Designing a minibinder against cytidylate kinase

The target is cytidylate kinase from Methanocaldococcus jannaschii, an enzyme that phosphorylates cytidine monophosphate. The site is built mostly from helices, with a few loops, and mixes nonpolar side chains with many charged ones. All structures and binding effects described here are computed, and none has been measured.

Target sequence: MIITIGGLPGTGTTTIAKMIAEKYNLRHVCAGFIFREMAKEMGMDLQEFSKYAEQHKEIDEEIDRRQVEIAKQGNVVLEGRLAAWMLLKNGIKPDLTIWFKAPLEVRAERISKRENIDKDVALKKMIEREASEKKRYKEIYNIDLDDLSIYDLVIDTSKWDVEGVFNIVSSAIDNLKK

The starting binder has 74 residues and three helices: QEELSKEERKKRILKVYFYFMEYFDDDDDNKFSKDVDELFDEFIKNPDTLSQEEIDEIWDELQEYMDEYEKKLN

Co-folded model of the target and the binder:
């Protein structure tokens, strides 16, 4: 079983990915986890490895190769905004591709409360950051983050609590065709 | 083995940033101090805005955050 979960910041992707991985006995993986494991293998802390990776493009290729290998073994929740795109570009069709979204104002309010900053400041910060990140994802990876066509399920997570979103995703998994 | 072009190196710095953001992309608290977060927002908009020393400072803060995050897991 190969599941991808990606989404906008503040939509609960990591929380749900962990709960699904636990319920279905799946491995929970992201590119960041692989990056950290590679640092350990090289005997570097993350600061040292980050500086190393700045100058060594083979690190990116190895991260991608490892994600593909892990997905081929199956029984995985691959988390990340690039996860579904990366698997499809490598000829792997996940059993379920999931994207989480929420209205910009809902996400700004969550960040405003969490960071104890004014909501209008949080909103402006999010708009600018998301525009810049989208531009860089297109430039670096040739991926349009607004293109949701590859996702089997797109959920507005502002409509439910954590348990509600978890039950929706669980129901989608339980009803996959065999 | 030659030094990468400035443009290629900046692209790679952004990739490293995105690896960390994918690791902590969910509902986690800010990984950076407010000042450092603002510096990196400017870098994403225009990669020429930060020196290597400022980039190294960002990596130091991510390291400290990761060390604290992993203590909570144990």
């Amino acid at each position: 079983m190969i599941i991808t979960i990606g989404g906008l910041p503040g939509t609960g992707t990591t929380t749900i990915a962990k709960m699904i991985a636990e319920k279905y006995n799946l491995r929970h993986v992201c590119a960041g986890f692989i990056f950290r494991e590679m640092a350990k293998e090289m005997g570097m802390d993350l600061q040292e490895f980050s500086k190393y990776a700045e100058q060594h493009k083979e690190i990116d290729e190895e991260i991608d190769r490892r994600q593909v290998e892990i997905a081929k073994q199956g029984n995985v929740v691959l988390e990340g905004r690039l996860a579904a795109w990366m698997l499809l570009k490598n000829g792997i069709k996940p059993d379920l591709t999931i994207w989480f979204k929420a209205p910009l104002e809902v996400r700004a309010e969550r960040i405003s409360k969490r960071e104890n900053i004014d909501k209008d400041v949080a909103l402006k910060k999010m708009i600018e950051r998301e525009a810049s990140e989208k531009k860089r994802y297109k430039e670096i990876y040739n991926i349009d983050l607004d293109d949701l066509s590859i996702y089997d399920l797109v959920i507005d997570t502002s409509k439910w609590d954590v348990e509600g979103v978890f039950n929706i995703v669980s129901s989608a998994i339980d009803n996959l065709k065999k | 083995q030659e030094e990468l072009s400035k443009e290629e190196r900046k692209k790679r710095i952004l990739k490293v940033y995105f690896y960390f953001m994918e690791y902590f992309d969910d509902d986690d608290d800010n990984k950076f101090s407010k000042d450092v977060d603002e510096l990196f927002d400017e870098f994403i908009k225009n990669p020429d805005t930060l020196s290597q020393e400022e980039i190294d400072e960002i990596w130091d803060e991510l390291q400290e955050y990761m060390d604290e995050y992993e203590k909570k897991l144990n």

Each round makes one edit to the best design so far and is compared with that design.

Round 1 makes F18W in the binder's first helix, and the design ranks far worse. Phe18 packs against the target's Arg136 and Tyr137, whereas the tryptophan variant cannot be placed reliably. The larger ring may not fit the space available.

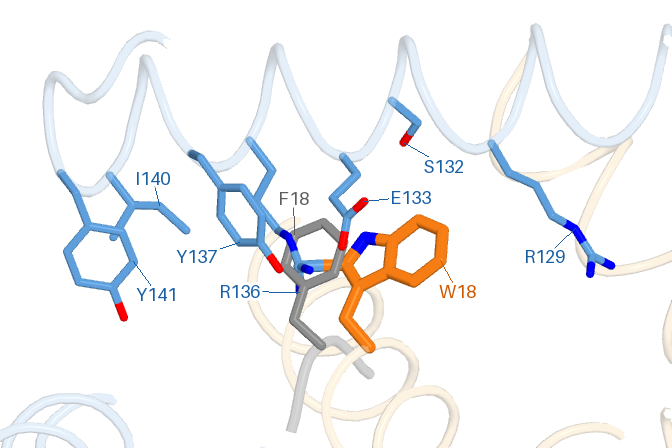
F18W near target Arg136, Tyr137 and Tyr141, with the old side chain gray, the new one orange and target residues blue. Dashes in these pictures mark polar contacts in a single prediction; a bond that most other predictions lack is treated as absent in the text.

Round 2 tries L14E in the same helix, and computed binding drops sharply. Leu14 lies against target Ile140 and Arg136, and with glutamate the pose becomes uncertain. Although an arginine is close, a charged group is probably a poor substitute for nonpolar packing here.

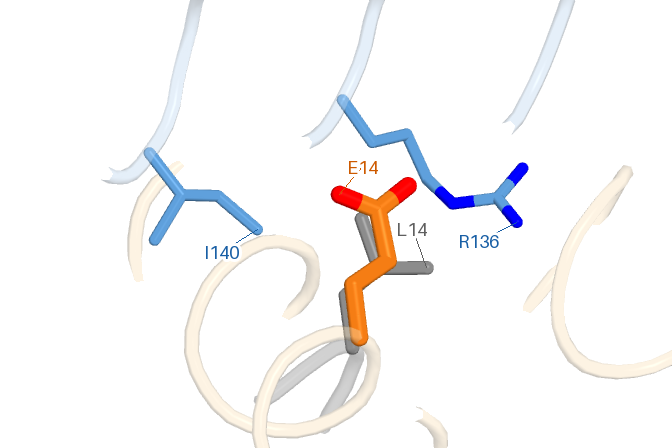
L14E beside target Arg136 and Ile140.

In round 3, L14A ranks worse, again without a dependable pose. Alanine adds no charge but has little reach toward target Arg136 and Ile140. Together, the two substitutions suggest that leucine's nonpolar bulk matters and that a charge adds a further penalty.

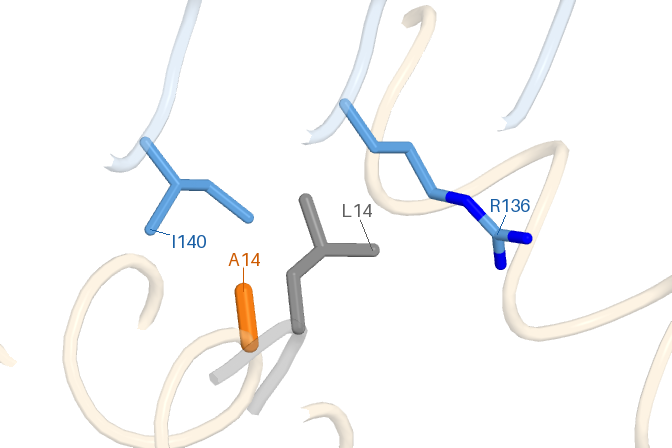
L14A with target Arg136 and Ile140.

E22R, the first-helix edit of round 4, is predicted to destabilize the complex severely. Glu22 only grazes the target, around Cys30, Ala31, Gly80, Arg81, Leu82 and Tyr137, and the arginine variant has no trustworthy pose. Such light contacts do not explain the loss, though added length or reversed charge could contribute.

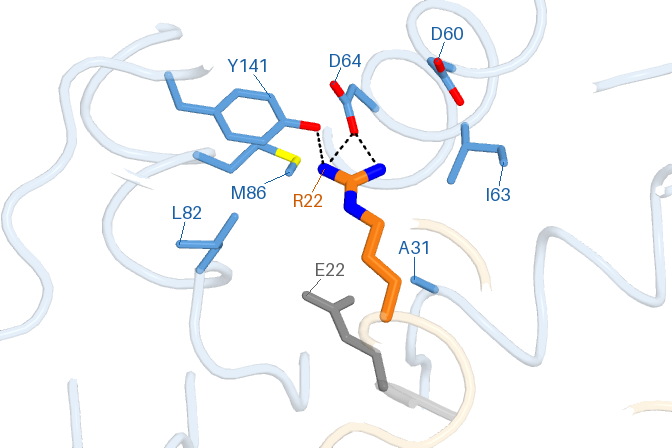
E22R among target Ala31, Asp60, Ile63, Asp64 and Leu82.

Round 5 makes E70Y in the third helix, and computed binding goes down. Glu70 rests on target Arg36 and forms a salt bridge with it. Neutral tyrosine cannot supply that pairing, a plausible cause, but the variant's pose is too uncertain to show what it does instead.

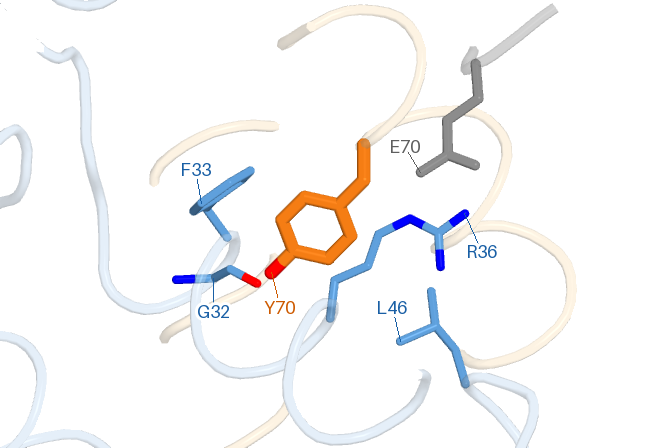
E70Y, laid onto the earlier design's pose, near target Arg36 and Leu46.

With Y23F in round 6, the ranking is essentially unchanged, and the edit is not kept. Tyr23, in the first helix, packs against target Gly32 and Phe33. Phenylalanine retains Phe33, reaches Cys30 and Thr14, and has a backbone hydrogen bond with Thr14. The tyrosine hydroxyl appears dispensable.

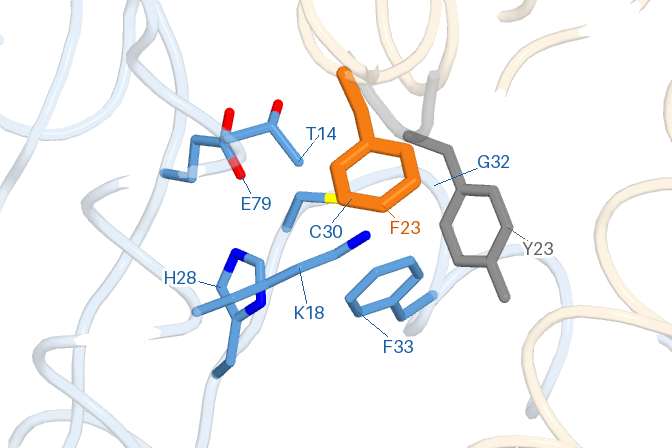
Y23F among target Thr14, Cys30, Gly32 and Phe33.

Round 7 introduces D56Q in the third helix, which ranks worse. Asp56 forms a salt bridge with target Lys51 but also sits near the like-charged Glu54. Glutamine would remove both attraction and repulsion, so the attraction may count for more, although no reliable pose is available to check this.

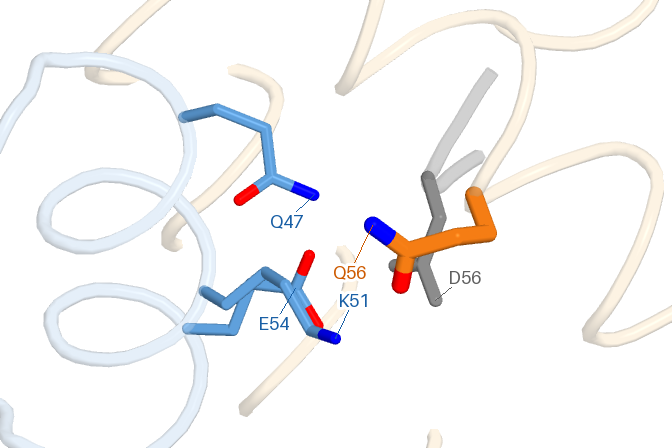
D56Q, laid onto the earlier design's pose, near target Lys51 and Glu54.

In round 8, E22F sends computed binding far down. As with arginine, the light contacts of Glu22 give way to an unresolved pose. Both replacements are bulkier and lack the negative charge, so either feature could be responsible. A residue that makes little contact is not necessarily free to change.

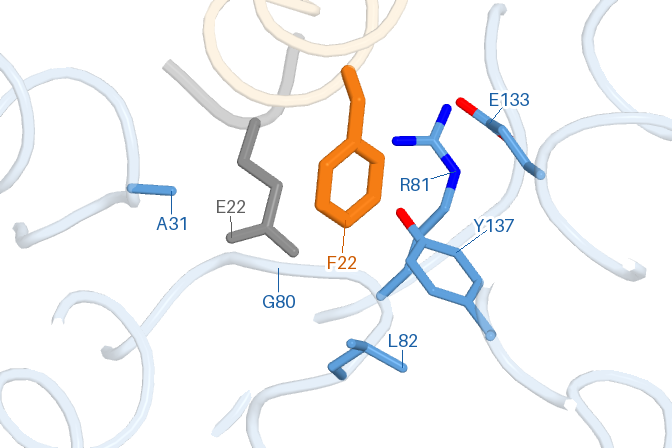
E22F among target Ala31, Gly80, Arg81, Leu82 and Tyr137.

Round 9 makes Q63L in the third helix, which is predicted to stabilize the complex and becomes the best design so far. Gln63 touches target Asp45 and Leu46 and hydrogen-bonds to the backbone of Leu46 and Gln47. Leucine instead packs against Gln47 and Lys51, whose hydrocarbon stems may suit it. The pose also shifts: binder Phe18 gains target Tyr141, and binder Asp26 bonds to the backbone of target Thr11, while binder Phe20 loses target Phe35 and Leu46. The gain may therefore reflect the whole rearrangement.

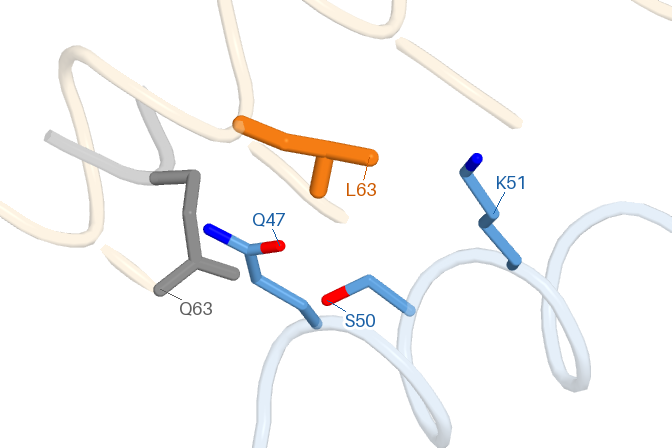
Q63L near target Gln47, Ser50 and Lys51, with the old binder laid onto the new pose.

Round 10 adds E70R to this design, and it ranks worse. Arginine keeps the packing that Glu70 now makes on target Leu46 but loses the salt bridge to Arg36. Tyrosine also lacks the charge for that bridge, so an acid seems preferred in these poses.

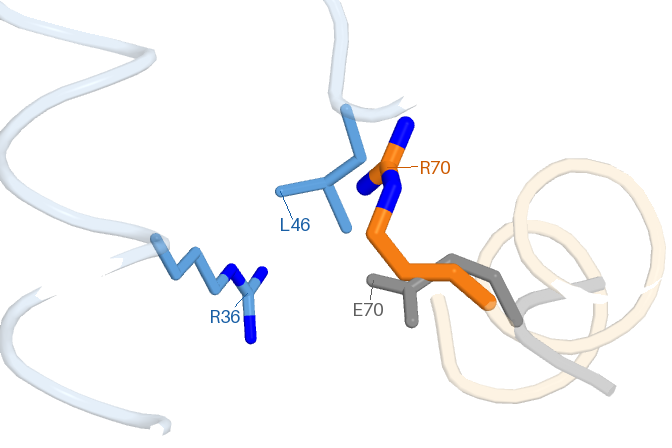
E70R beside target Arg36 and Leu46.

Y23L, in round 11, raises computed binding greatly and joins Q63L in the best design so far. Tyr23 at this stage touches target Gly32, Phe33 and Arg36, and leucine keeps Gly32 and Arg36. The binder shifts again, with its Glu22 now hydrogen-bonding to the backbone of target Gly32, and its Tyr17 and the backbone of its Asp37 to target Arg129. Some contacts go, including the bond from binder Asp26 to target Thr11. Since phenylalanine made little difference, replacing the ring with a smaller, branched group probably lets the binder seat better.

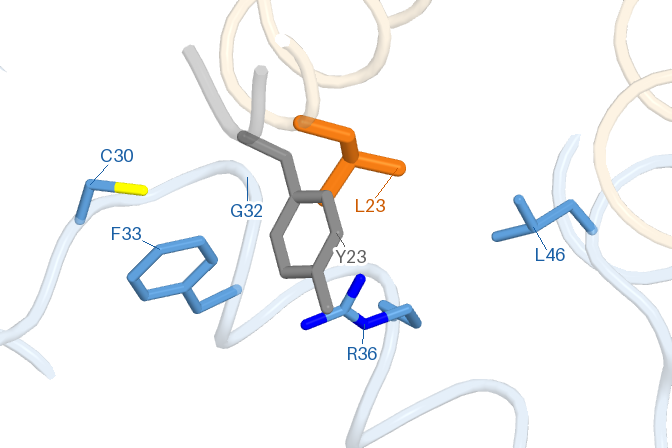
Y23L near target Gly32, Phe33 and Arg36.

Round 12 tests K15H in the first helix, and computed binding falls. Both residues pack against target Asp60, Ile140 and Tyr141, but only lysine forms a salt bridge with Asp60. Histidine is shorter and mostly neutral, so the missing charge pair is the likely cost.

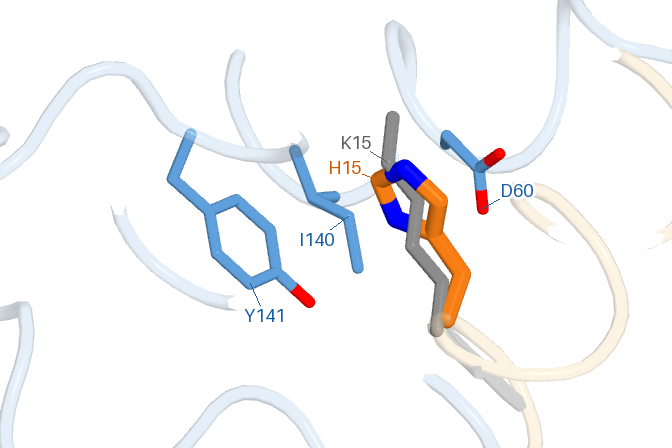
K15H with target Asp60, Ile140 and Tyr141.

In round 13, W59F in the third helix ranks far worse. Trp59 lies against target Ser50 and Glu54 and hydrogen-bonds to Glu54. Phenylalanine still touches both and adds Lys51, but has no ring NH to donate. Elsewhere, binder Val16 loses target Phe35, and binder Asp26 loses its bond to the backbone of target Thr13. Tryptophan's donor and broad ring may both help hold the binder in position.

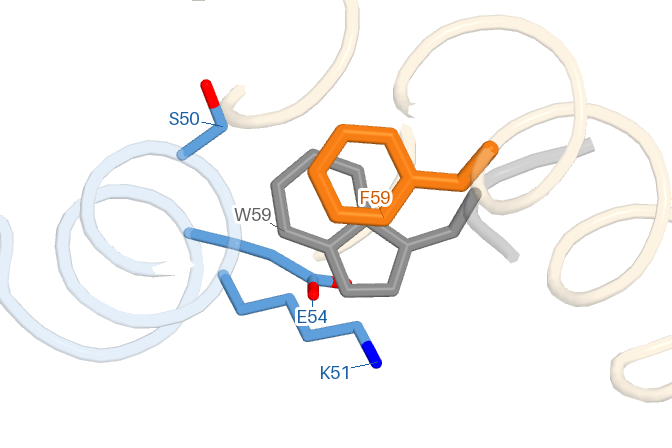
W59F beside target Ser50, Lys51 and Glu54.

Round 14 makes I44E in the second helix, which is predicted to destabilize the complex strongly. Ile44 nestles among target Arg129, Ser132, Glu133 and Arg136, with a backbone hydrogen bond to Arg136. Glutamate gains a salt bridge but touches only Arg136, and the hydrogen bonds from binder Tyr17 and Asp37 to target Arg129 disappear. A new charge pair apparently cannot replace broad packing, even on so polar a surface.

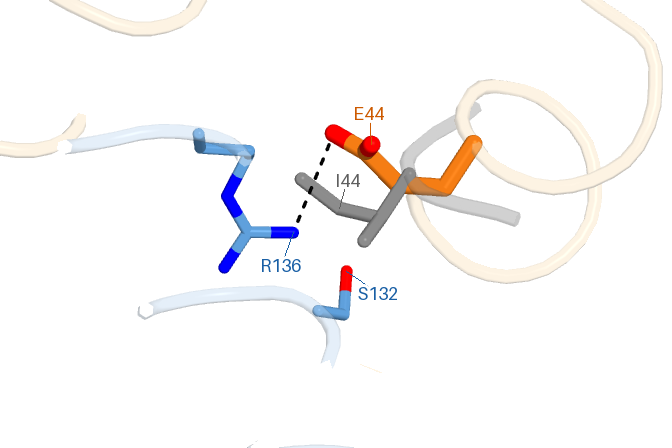
I44E near target Ser132 and Arg136, with the old binder laid onto the new pose.

D26A, in the loop after the first helix, ranks worse in round 15. Asp26 touches target Gly12 and hydrogen-bonds to Thr13, including its backbone, whereas alanine makes no lasting contact. This glycine-rich stretch resembles the phosphate-binding loops of kinases, which may explain why a carboxylate suits it.

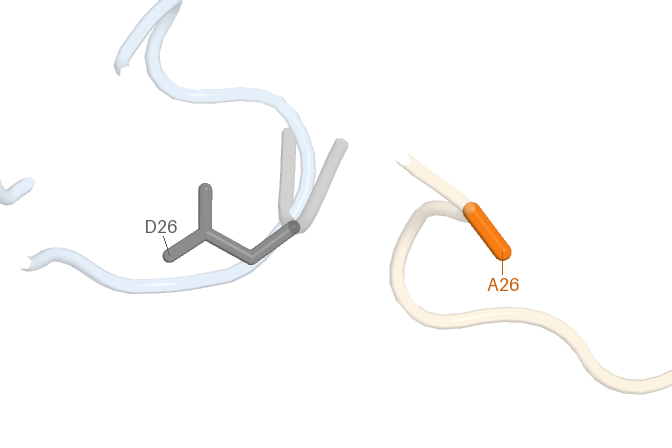
D26A, with the old binder laid onto the new pose and no target residue close enough to be drawn.

The best design overall carries Y23L/Q63L. It ranks far better than the start, and its interface is predicted with confidence.

Final sequence: QEELSKEERKKRILKVYFYFMELFDDDDDNKFSKDVDELFDEFIKNPDTLSQEEIDEIWDELLEYMDEYEKKLN

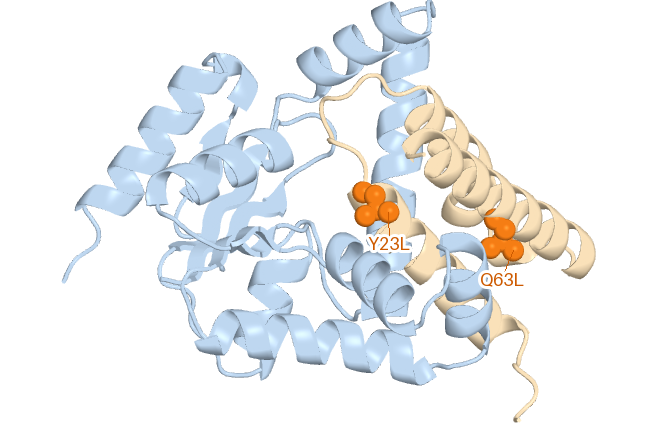
The final complex, with the target pale blue, the binder pale orange and the side chains that differ from the start as orange spheres.

The predictions favor a binder that lays nonpolar side chains along the target's helices: Leu14 against target Arg136 and Ile140, Phe18 against Tyr137 and Tyr141, and Ile44 along the face from Arg129 to Arg136. Leucine is preferred to an aromatic ring at binder position 23, beside target Gly32 and Arg36, and to glutamine at position 63, beside Gln47 and Lys51.

The favored polar anchors are binder Lys15 paired with target Asp60, binder Trp59 donating to target Glu54, and binder Asp26 at target Thr13. Acids are also preferred at binder positions 22, 56 and 70, although Asp56 and Glu70 are tested only in earlier poses and lack their original salt bridges in the final one. The predictions argue against larger side chains at 18 and 22, smaller ones at 14 and 59, removing the charges at 15 and 26, and placing glutamate at 14 or 44, even with a target arginine nearby.